Scientist: The target is the LexA repressor from Lacticaseibacillus casei.

Target sequence: MPTQASQKRWKQILQSIYDAIEDHGYPPTVREIGKSVGLSSSSTVAAYLEKLLAAGLIAKDPAKPRTLEVTSAGRDFIGVQDHGIPIVGTVAAGVPITAIENIDDYFPVPDDLPYAADELFMLRVQGNSMIKIGILDGDQIIVKKQNDAENGQIVVAMTEEDEATVKRFYKEKNGIRLHPENDSMDDMFFPDVTILGIVVSLYRPALV

Starting minibinder: MNRLWIQITVLAIRTSNLREQIRALERRGGPGAGEMIRKLERKLRETRRQLRRALRQLRRLQREARRRRRRRRRRHQ

The two are predicted to dock like this:
């Protein structure tokens, strides 16, 4: 075990790696770590990284050489809690959009879903556009983050008017068709949409 | 990218809610509706600016992430 003073420096470096992956989707370079934690020597940072590797707090991804990740032990060491799936639709009015840490509601990842919590978000459905397949107003949908979809998948998409919508996705010759599962609603057609994710599960907090 | 993805989703939902509030006021009318609509439109414009900024940042990060993965793989092949 490192000394208490060394543990503080280890936590700073490990936190820097964790934050960069969360923010950017890839690990920081040695120089970026040094800048973040106030170490001007890249060799000093590299020495800390070797210690973190040896302690099992970070690991190299064997499928992606030179790719670092923070292990479960590493997350425990810096005190990162697994809160579960963030529920985006419960963000209170007036909460700053840049403050993701202000999401106070989380849902545990169902055992049957083959995704980690950080791949997912939940939102509450408003309206009846998907009632034919049993998604009702007030239901909470679990969405896997991705920027693409296959024909027939249920997506959370953002239109050219920057509105979020839940529909079936179809790529057609000259654009995108978003299909509501409701016989009294018409298909919507766009040159393009931004996919925020695909719906993989449903939770209904109250019957009737 | 997680933080940014969530921020974009929240901004898109807020945009949808602001537009529905405006549409509801346009249908209802009445005293003060015009002033409230203008206030909501200002909020909508600001929310959409924030959303577009966040989207540009996400796309930039996605391109950089792809380039870093390709450079690392080529050096090891």
């Amino acid at each position: 075990m490192p000394t208490q003073a060394s543990q503080k420096r280890w936590k700073q470096i490990l936190q820097s790696i964790y934050d960069a992956i969360e923010d950017h989707g890839y690990p920081p370079t040695v120089r970026e770590i040094g800048k973040s934690v106030g170490l001007s020597s890249s060799s000093t940072v590299a020495a800390y990284l070797e210690k973190l590797l040896a302690a099992g707090l970070i690991a190299k991804d064997p499928a992606k050489p030179r790719t670092l990740e923070v292990t479960s032990a590493g997350r425990d060491f810096i005190g990162v809690q697994d809160h579960g799936i963030p529920i985006v639709g419960t963000v209170a009015a007036g909460v700053p959009i840049t403050a993701i840490e202000n999401i106070d509601d989380y849902f545990p990842v169902p055992d049957d879903l083959p995704y980690a919590a950080d791949e997912l978000f939940m939102l509450r459905v408003q309206g009846n556009s998907m009632i034919k397949i049993g998604i009702l107003d007030g239901d909470q949908i679990i969405v896997k983050k991705q920027n693409d979809a296959e024909n027939g998948q249920i997506v959370v998409a953002m239109t050219e008017e920057d509105e979020a919508t839940v529909k079936r996705f179809y790529k057609e010759k000259n654009g995108i068709r978003l299909h509501p599962e409701n016989d009294s609603m018409d298909d919507m057609f766009f040159p393009d949409v931004t996919i925020l994710g695909i719906v993989v599960s449903l939770y209904r907090p109250a019957l009737v | 990218m997680n933080r940014l993805w969530i921020q974009i989703t929240v901004l898109a939902i807020r945009t949808s809610n602001l537009r529905e509030q405006i549409r509801a006021l346009e249908r209802r009318g009445g005293p003060g509706a015009g002033e409230m609509i203008r206030k909501l439109e200002r909020k909508l414009r600001e929310t959409r600016r924030q959303l577009r900024r966040a989207l540009r940042q996400l796309r930039r990060l996605q391109r950089e992430a792809r380039r870093r993965r390709r450079r690392r793989r080529r050096r090891h092949q």

Colleague: Every structure and binding outcome here is computed rather than measured.

Scientist: Does the first step, N2→S + R68→L + R72→F on the binder, improve binding?

Colleague: No, predicted binding is neither better nor worse. S2 keeps the hydrogen bond to the target's K145 but loses those to E22. L68 still rests on the target's Y26, without arginine's salt bridge to E32 or its bond to the P27 backbone, and F72 takes over the contact with target R66. The lost polar contacts seem dispensable.

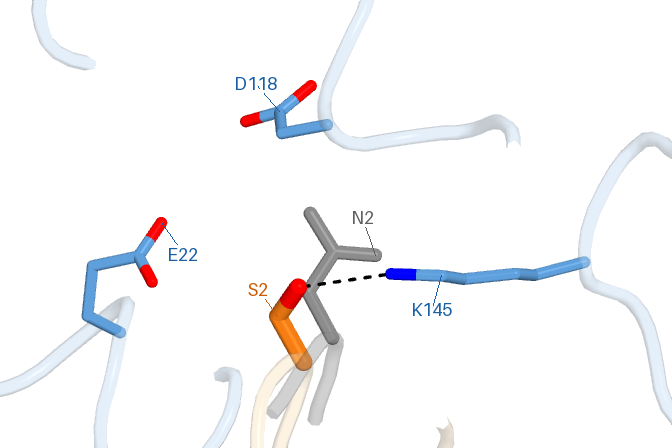
N2→S near target E22, D118 and K145, with the old side chain gray, the new one orange and target residues blue. Each close-up shows one of several predicted models, with close polar atoms joined by dashes; a bond that most other predictions lack is treated as absent in the text.

Scientist: What is the expected affinity change for R69→Y + R75→H?

Colleague: None to speak of. Position 69, in the binder's second helix, has no lasting target contact either way. H75 removes a positive charge near the target's R66, but easing that repulsion brings no evident benefit.

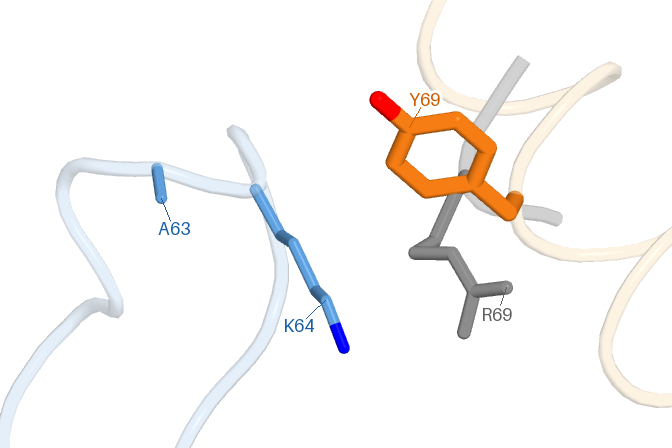
R69→Y with target A63 and K64.

Scientist: Is A12→E + L55→F a gain-of-affinity pair?

Colleague: No, predicted affinity falls sharply, and no reliable binding pose emerges. A12, in the first helix, sits against the target's M158 and A164, and L55 also touches M158. Glutamate may push a charge into a tight spot near target D162, or phenylalanine may crowd M158.

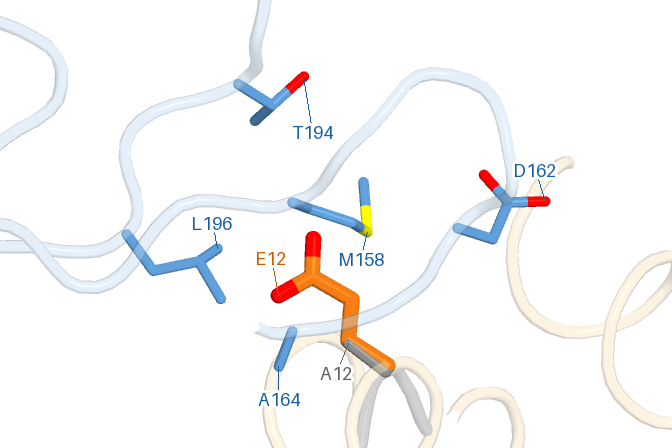
A12→E, laid onto the earlier design's pose, with target M158, D162 and A164.

Scientist: Does I8→F + L61→S improve binding?

Colleague: No, the prediction is about level. I8 only grazes the target's L196, whereas F8 reaches M158, T194 and L196. S61 swaps packing on target H24 for a hydrogen bond to its backbone, and the binder's M1 loses its backbone bonds to E22 and D23. Gains and losses may cancel.

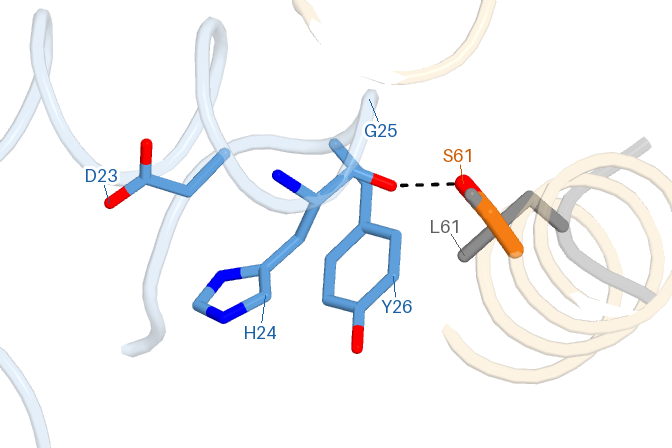
L61→S beside target D23, H24, G25 and Y26.

Scientist: How is affinity expected to change with Q50→R + R68→Q?

Colleague: Hardly at all. R50 gains a salt bridge to the target's E101, where glutamine only brushed I97. Q68 gives up arginine's polar contacts and most of its packing on target Y26, which the binder's A65 also leaves. The starting design remains the current lead.

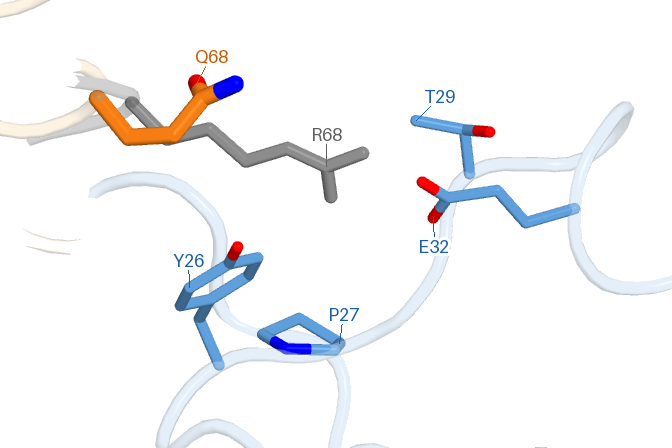
R68→Q with target Y26, P27 and E32.

Scientist: Does T9→W + N17→Y + R23→H gain affinity?

Colleague: No, the predicted loss is large, with no convincing pose. T9 lies against the target's F121 and L196, a hydrophobic patch where tryptophan may not fit. But the step also enlarges residue 17, which grazed target Q126, and removes R23's salt bridge to E163, so the cause is uncertain.

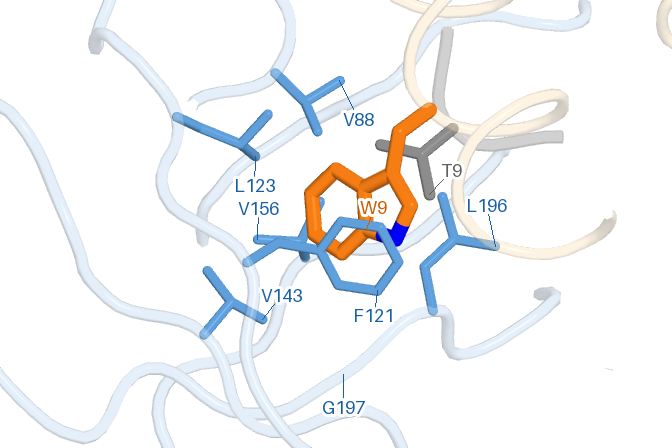
T9→W among target V88, F121, L123 and L196.

Scientist: Is S16→M + R48→P + L55→F an improvement?

Colleague: No, it is a severe predicted regression, again without a dependable pose. Methionine cannot replace serine's hydrogen bond to the backbone of target A164. Proline removes R48's salt bridge to target D162 and probably distorts the second helix. L55→F, beside target M158, has now failed twice, though never alone.

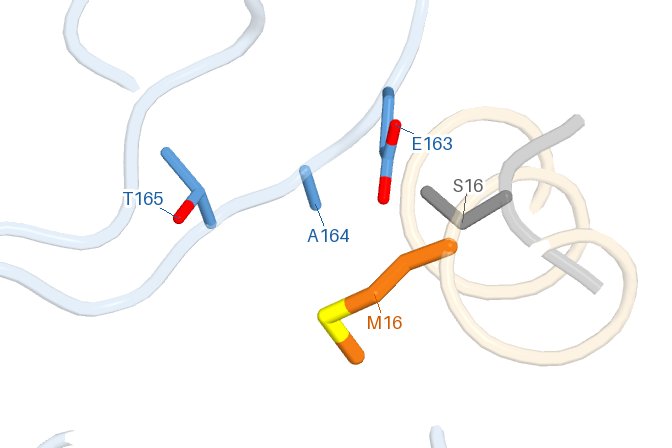
S16→M beside target E163, A164 and T165.

Scientist: What change is expected from R3→K + I6→L + Q7→L?

Colleague: Nothing appreciable. K3 keeps the salt bridge to target D23 and trades D19 for E101. L6 leaves the target's V88 for P86, I100 and I103, while staying on F121. L7 settles on target I97 as the binder's V10 loses it. The contacts seem mostly redistributed.

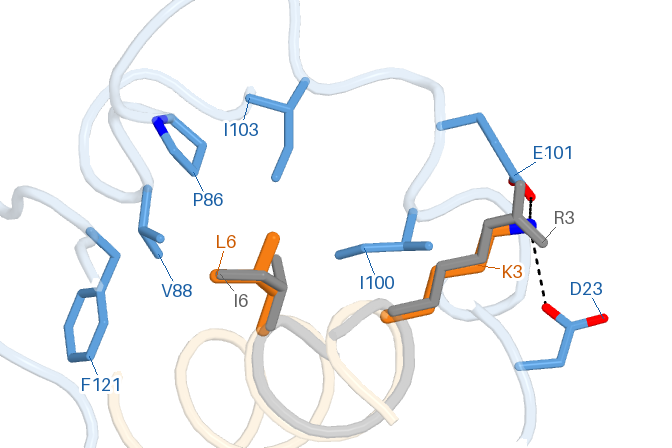
I6→L and R3→K with target D23, P86, V88, I100, E101, I103 and F121.

Scientist: Does I13→W + R68→V + R72→T raise affinity?

Colleague: No, predicted affinity is about unchanged. W13 keeps isoleucine's contact with target L123, adds A164 and V166, and hydrogen-bonds to the R124 backbone, so there appears to be room here. V68 loses steady contact with the target, possibly offsetting that, while T72 stays against target R66.

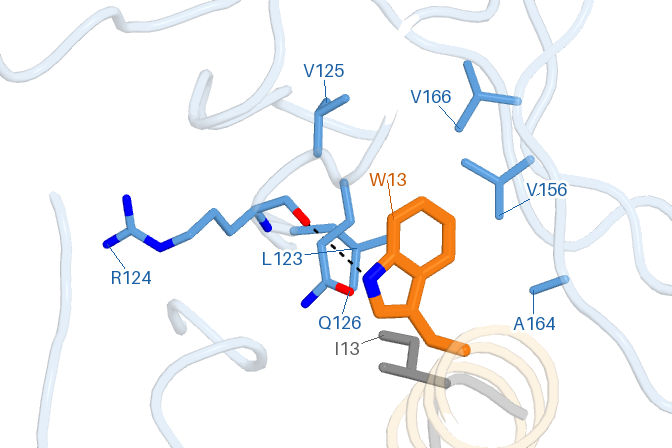
I13→W with target L123, R124, A164 and V166.

Scientist: Does W5→Q + T9→V improve binding?

Colleague: No, it is predicted to be neither better nor worse. W5 spreads across the target's K145, Q146, N147 and L196 and bonds to the L196 backbone, while glutamine keeps only K145. V9 stays on target F121 and exchanges L196 for V88. One mutation could be masking the other.

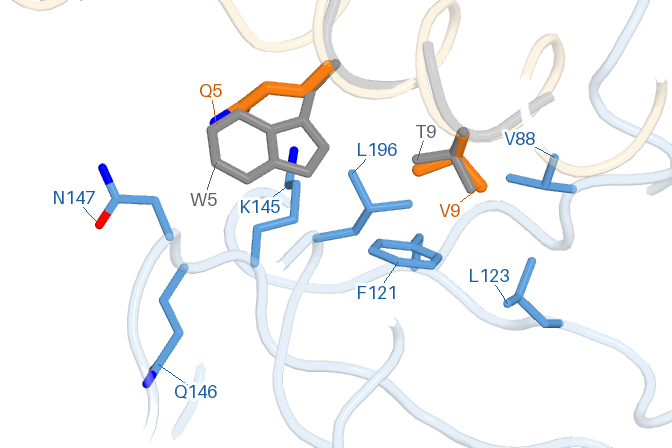
W5→Q and T9→V with target V88, F121, K145, Q146, N147 and L196.

Scientist: What is the expected effect of L51→H + Q62→L on affinity?

Colleague: A large decrease, with no trustworthy pose. L51 lies against the target's M158 and D162, where a rigid, polar ring may fit badly. Q62 only skims target N147, so I suspect the histidine more, though the mutations aren't separated.

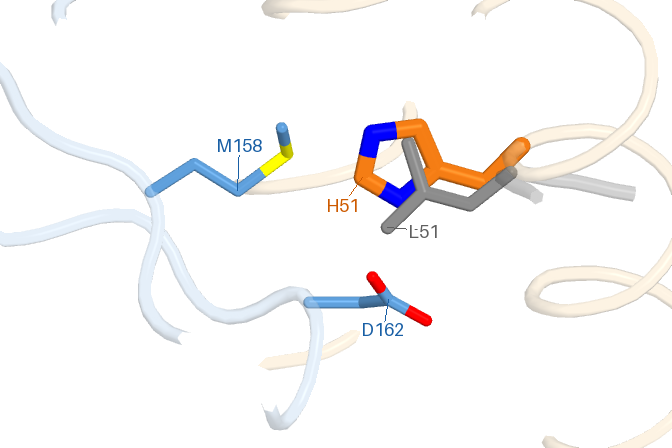
L51→H beside target M158 and D162.

Scientist: Is T9→V + N17→D a gain-of-affinity pair?

Colleague: Yes, predicted affinity improves, and this becomes the current lead. V9 keeps the target's F121 and L196 and adds V88. Replacing threonine's hydroxyl with a methyl plausibly suits that hydrophobic patch without adding bulk. D17 has no steady contact, where asparagine grazed target Q126. Valine brought no gain alongside W5→Q, so it may need W5, or D17 may help indirectly.

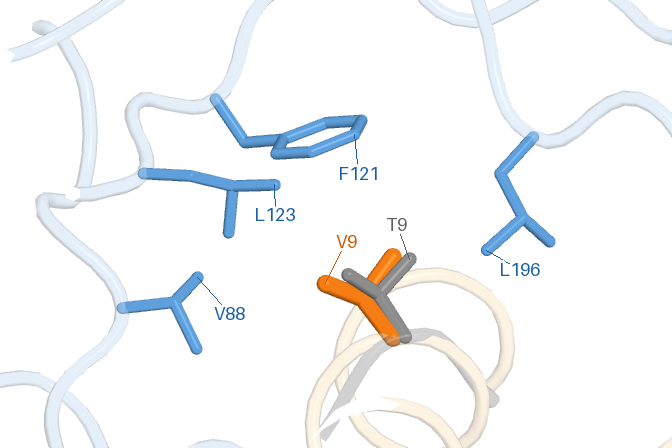
T9→V among target V88, F121, L123 and L196.

Scientist: Does M1→T + V9→Y + R14→K + Q50→E improve on that?

Colleague: No, predicted binding is far worse. T1 loses methionine's backbone bonds to target residues 21 to 23. Y9 touches the target's F121 and L196 but not V88, K14 leaves V91 and I97, and E50 has no lasting contact. The binder's N2 and W5 lose hydrogen bonds too. Perhaps a bulky ring at 9 unseats the start of the helix.

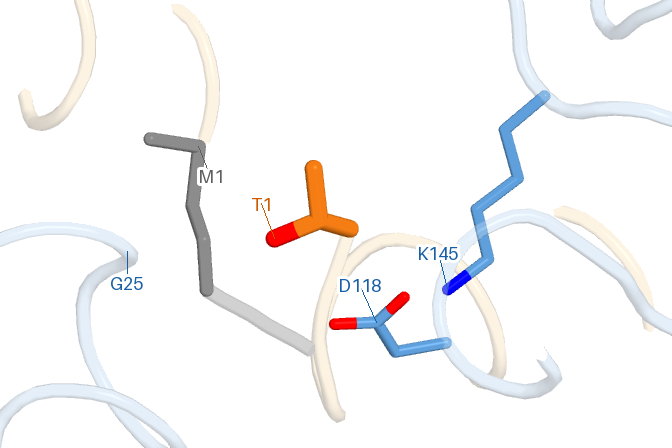
M1→T, with the old binder laid onto the new pose, near target G25, D118 and K145.

Scientist: What affinity change is expected for R3→L + A12→N?

Colleague: A steep decrease, and no credible pose. L3 cannot keep arginine's salt bridge to target D23, and N12 puts a larger, polar group against target M158. Both replacements for A12 have come with a collapse, suggesting space is tight, although each had a companion mutation.

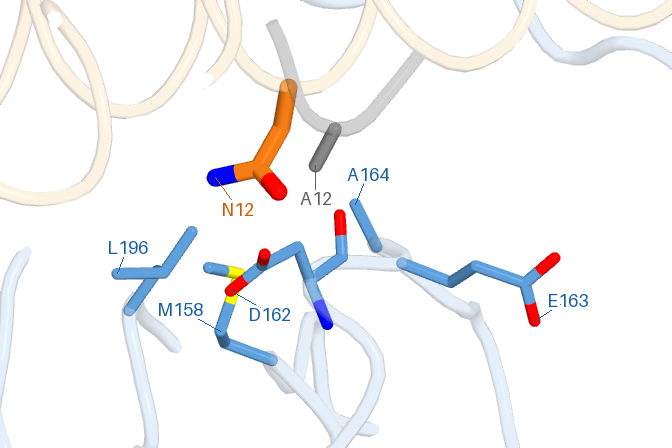
A12→N with target M158, D162 and A164.

Scientist: Does V10→R + L51→A + R68→Y gain affinity?

Colleague: Yes, predicted affinity rises, and all three enter the current lead. R10 keeps the target's V88, trades I97 and N102 for I100, and forms a salt bridge with D104. Y68 loses the E32 salt bridge but lies on target Y26 and P27, good partners for an aromatic ring. A51 retains only a light touch on target M158.

Scientist: How could shrinking residue 51 help?

Colleague: It may let the helices settle closer, which would also fit histidine faring badly. The binder's A12 gains a backbone hydrogen bond with target A164, and L55 shifts from M158 to T194. Still, no single mutation can take the credit.

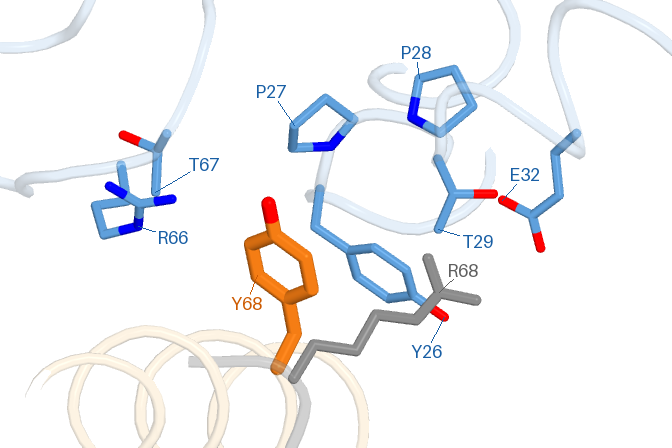
R68→Y with target Y26, P27 and E32.

Scientist: Is W5→Y + R75→H an improvement?

Colleague: No, it is a predicted regression. Y5 bonds to the backbones of target Q146 and L196 but stops packing on Q146. The binder's V9 also loses L196, and R10 loses I100. H75 again moves clear of target R66 and was neutral earlier, so the smaller ring at 5 is the likelier cause, even though glutamine was tolerated there in another combination.

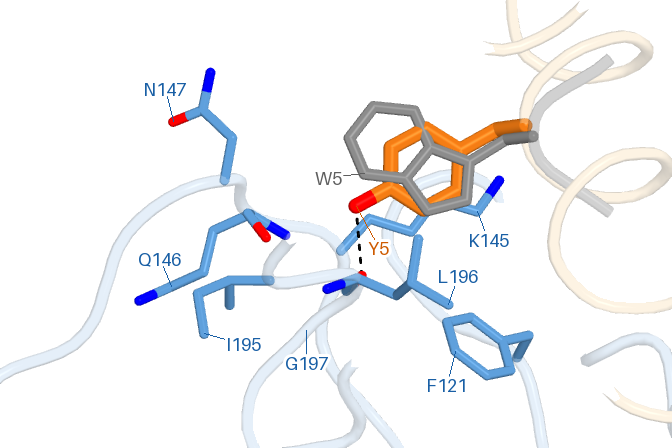
W5→Y with target K145, Q146 and L196.

Scientist: What is the expected change for Q7→L + R10→E + I13→L + R14→T?

Colleague: An increase, making this the current lead. L7 covers the target's I97 and I100, where glutamine had no steady contact. L13 extends from target L123 to V88, G89 and A164. E10 gives up the D104 salt bridge and lies along V88 and V91. The shorter T14 bonds to the V91 backbone instead of V95's, and the binder's L18 and K43 reach target A93. A closer fit along this loop may explain the gain, but Q7→L was in a neutral step earlier, so credit stays with the set.

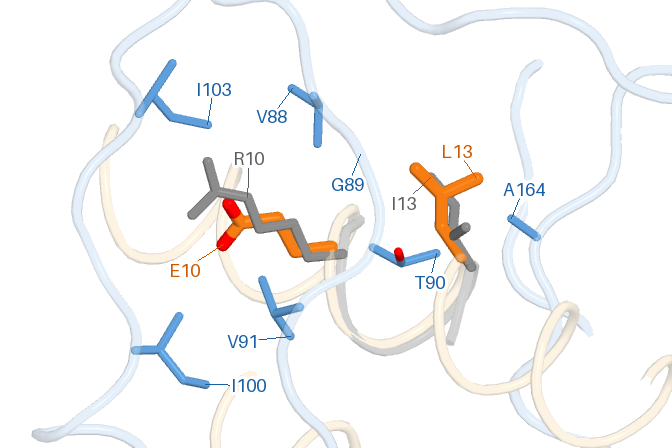
R10→E and I13→L with target V88, G89, V91, I100 and A164.

Scientist: Is T15→V + R66→E a gain-of-affinity pair?

Colleague: No, predicted affinity holds about steady. V15 touches the target's D162 and E163 just as threonine does, and an acidic loop probably offers little reward for an extra methyl. The binder's residue 66 has no stable contact with either charge.

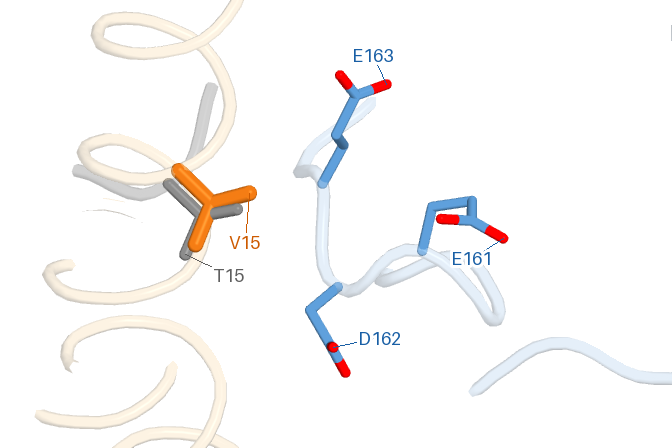
T15→V beside target E161, D162 and E163.

Scientist: Which design is best overall?

Colleague: The current lead, predicted to bind far better than the start, with a confidently modelled interface. It carries Q7→L + T9→V + V10→E + I13→L + R14→T + N17→D + L51→A + R68→Y.

Final sequence: MNRLWILIVELALTTSDLREQIRALERRGGPGAGEMIRKLERKLRETRRQARRALRQLRRLQREARRYRRRRRRRHQ

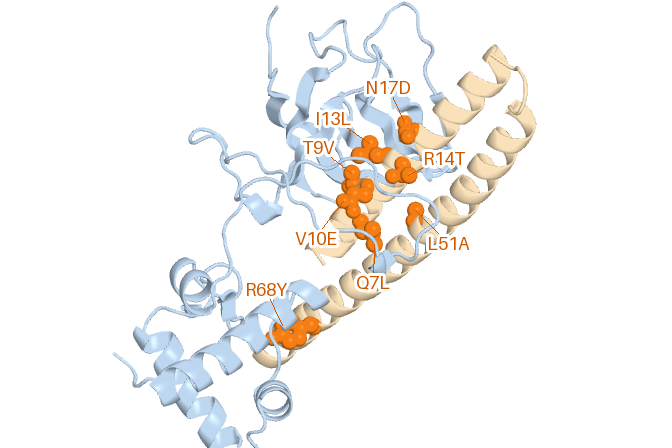
The final complex, with the target pale blue, the binder pale orange and side chains that differ from the start as orange spheres.

Scientist: So what does this target want from a binder?

Colleague: The predictions favor a first helix whose I6, L7, V9 and L13 present aliphatic side chains to the target's V88, I97, I100, F121, L123 and L196. They favor tryptophan at binder position 5, over target K145 and Q146, and alanine at 12 and 51, near target M158.

Around that core, the best model has the binder's T14 and S16 bonding to the target backbone, R19, R48 and R52 pairing with the acidic E161–E163 loop, and Y68 resting on Y26 and P27. Charge changes at binder positions 66, 69, 72 and 75 seem to matter little.

Although mutations always came in groups, the predictions argue against large rings at 9, larger polar residues at 12, histidine at 51, phenylalanine at 55 and proline within the second helix.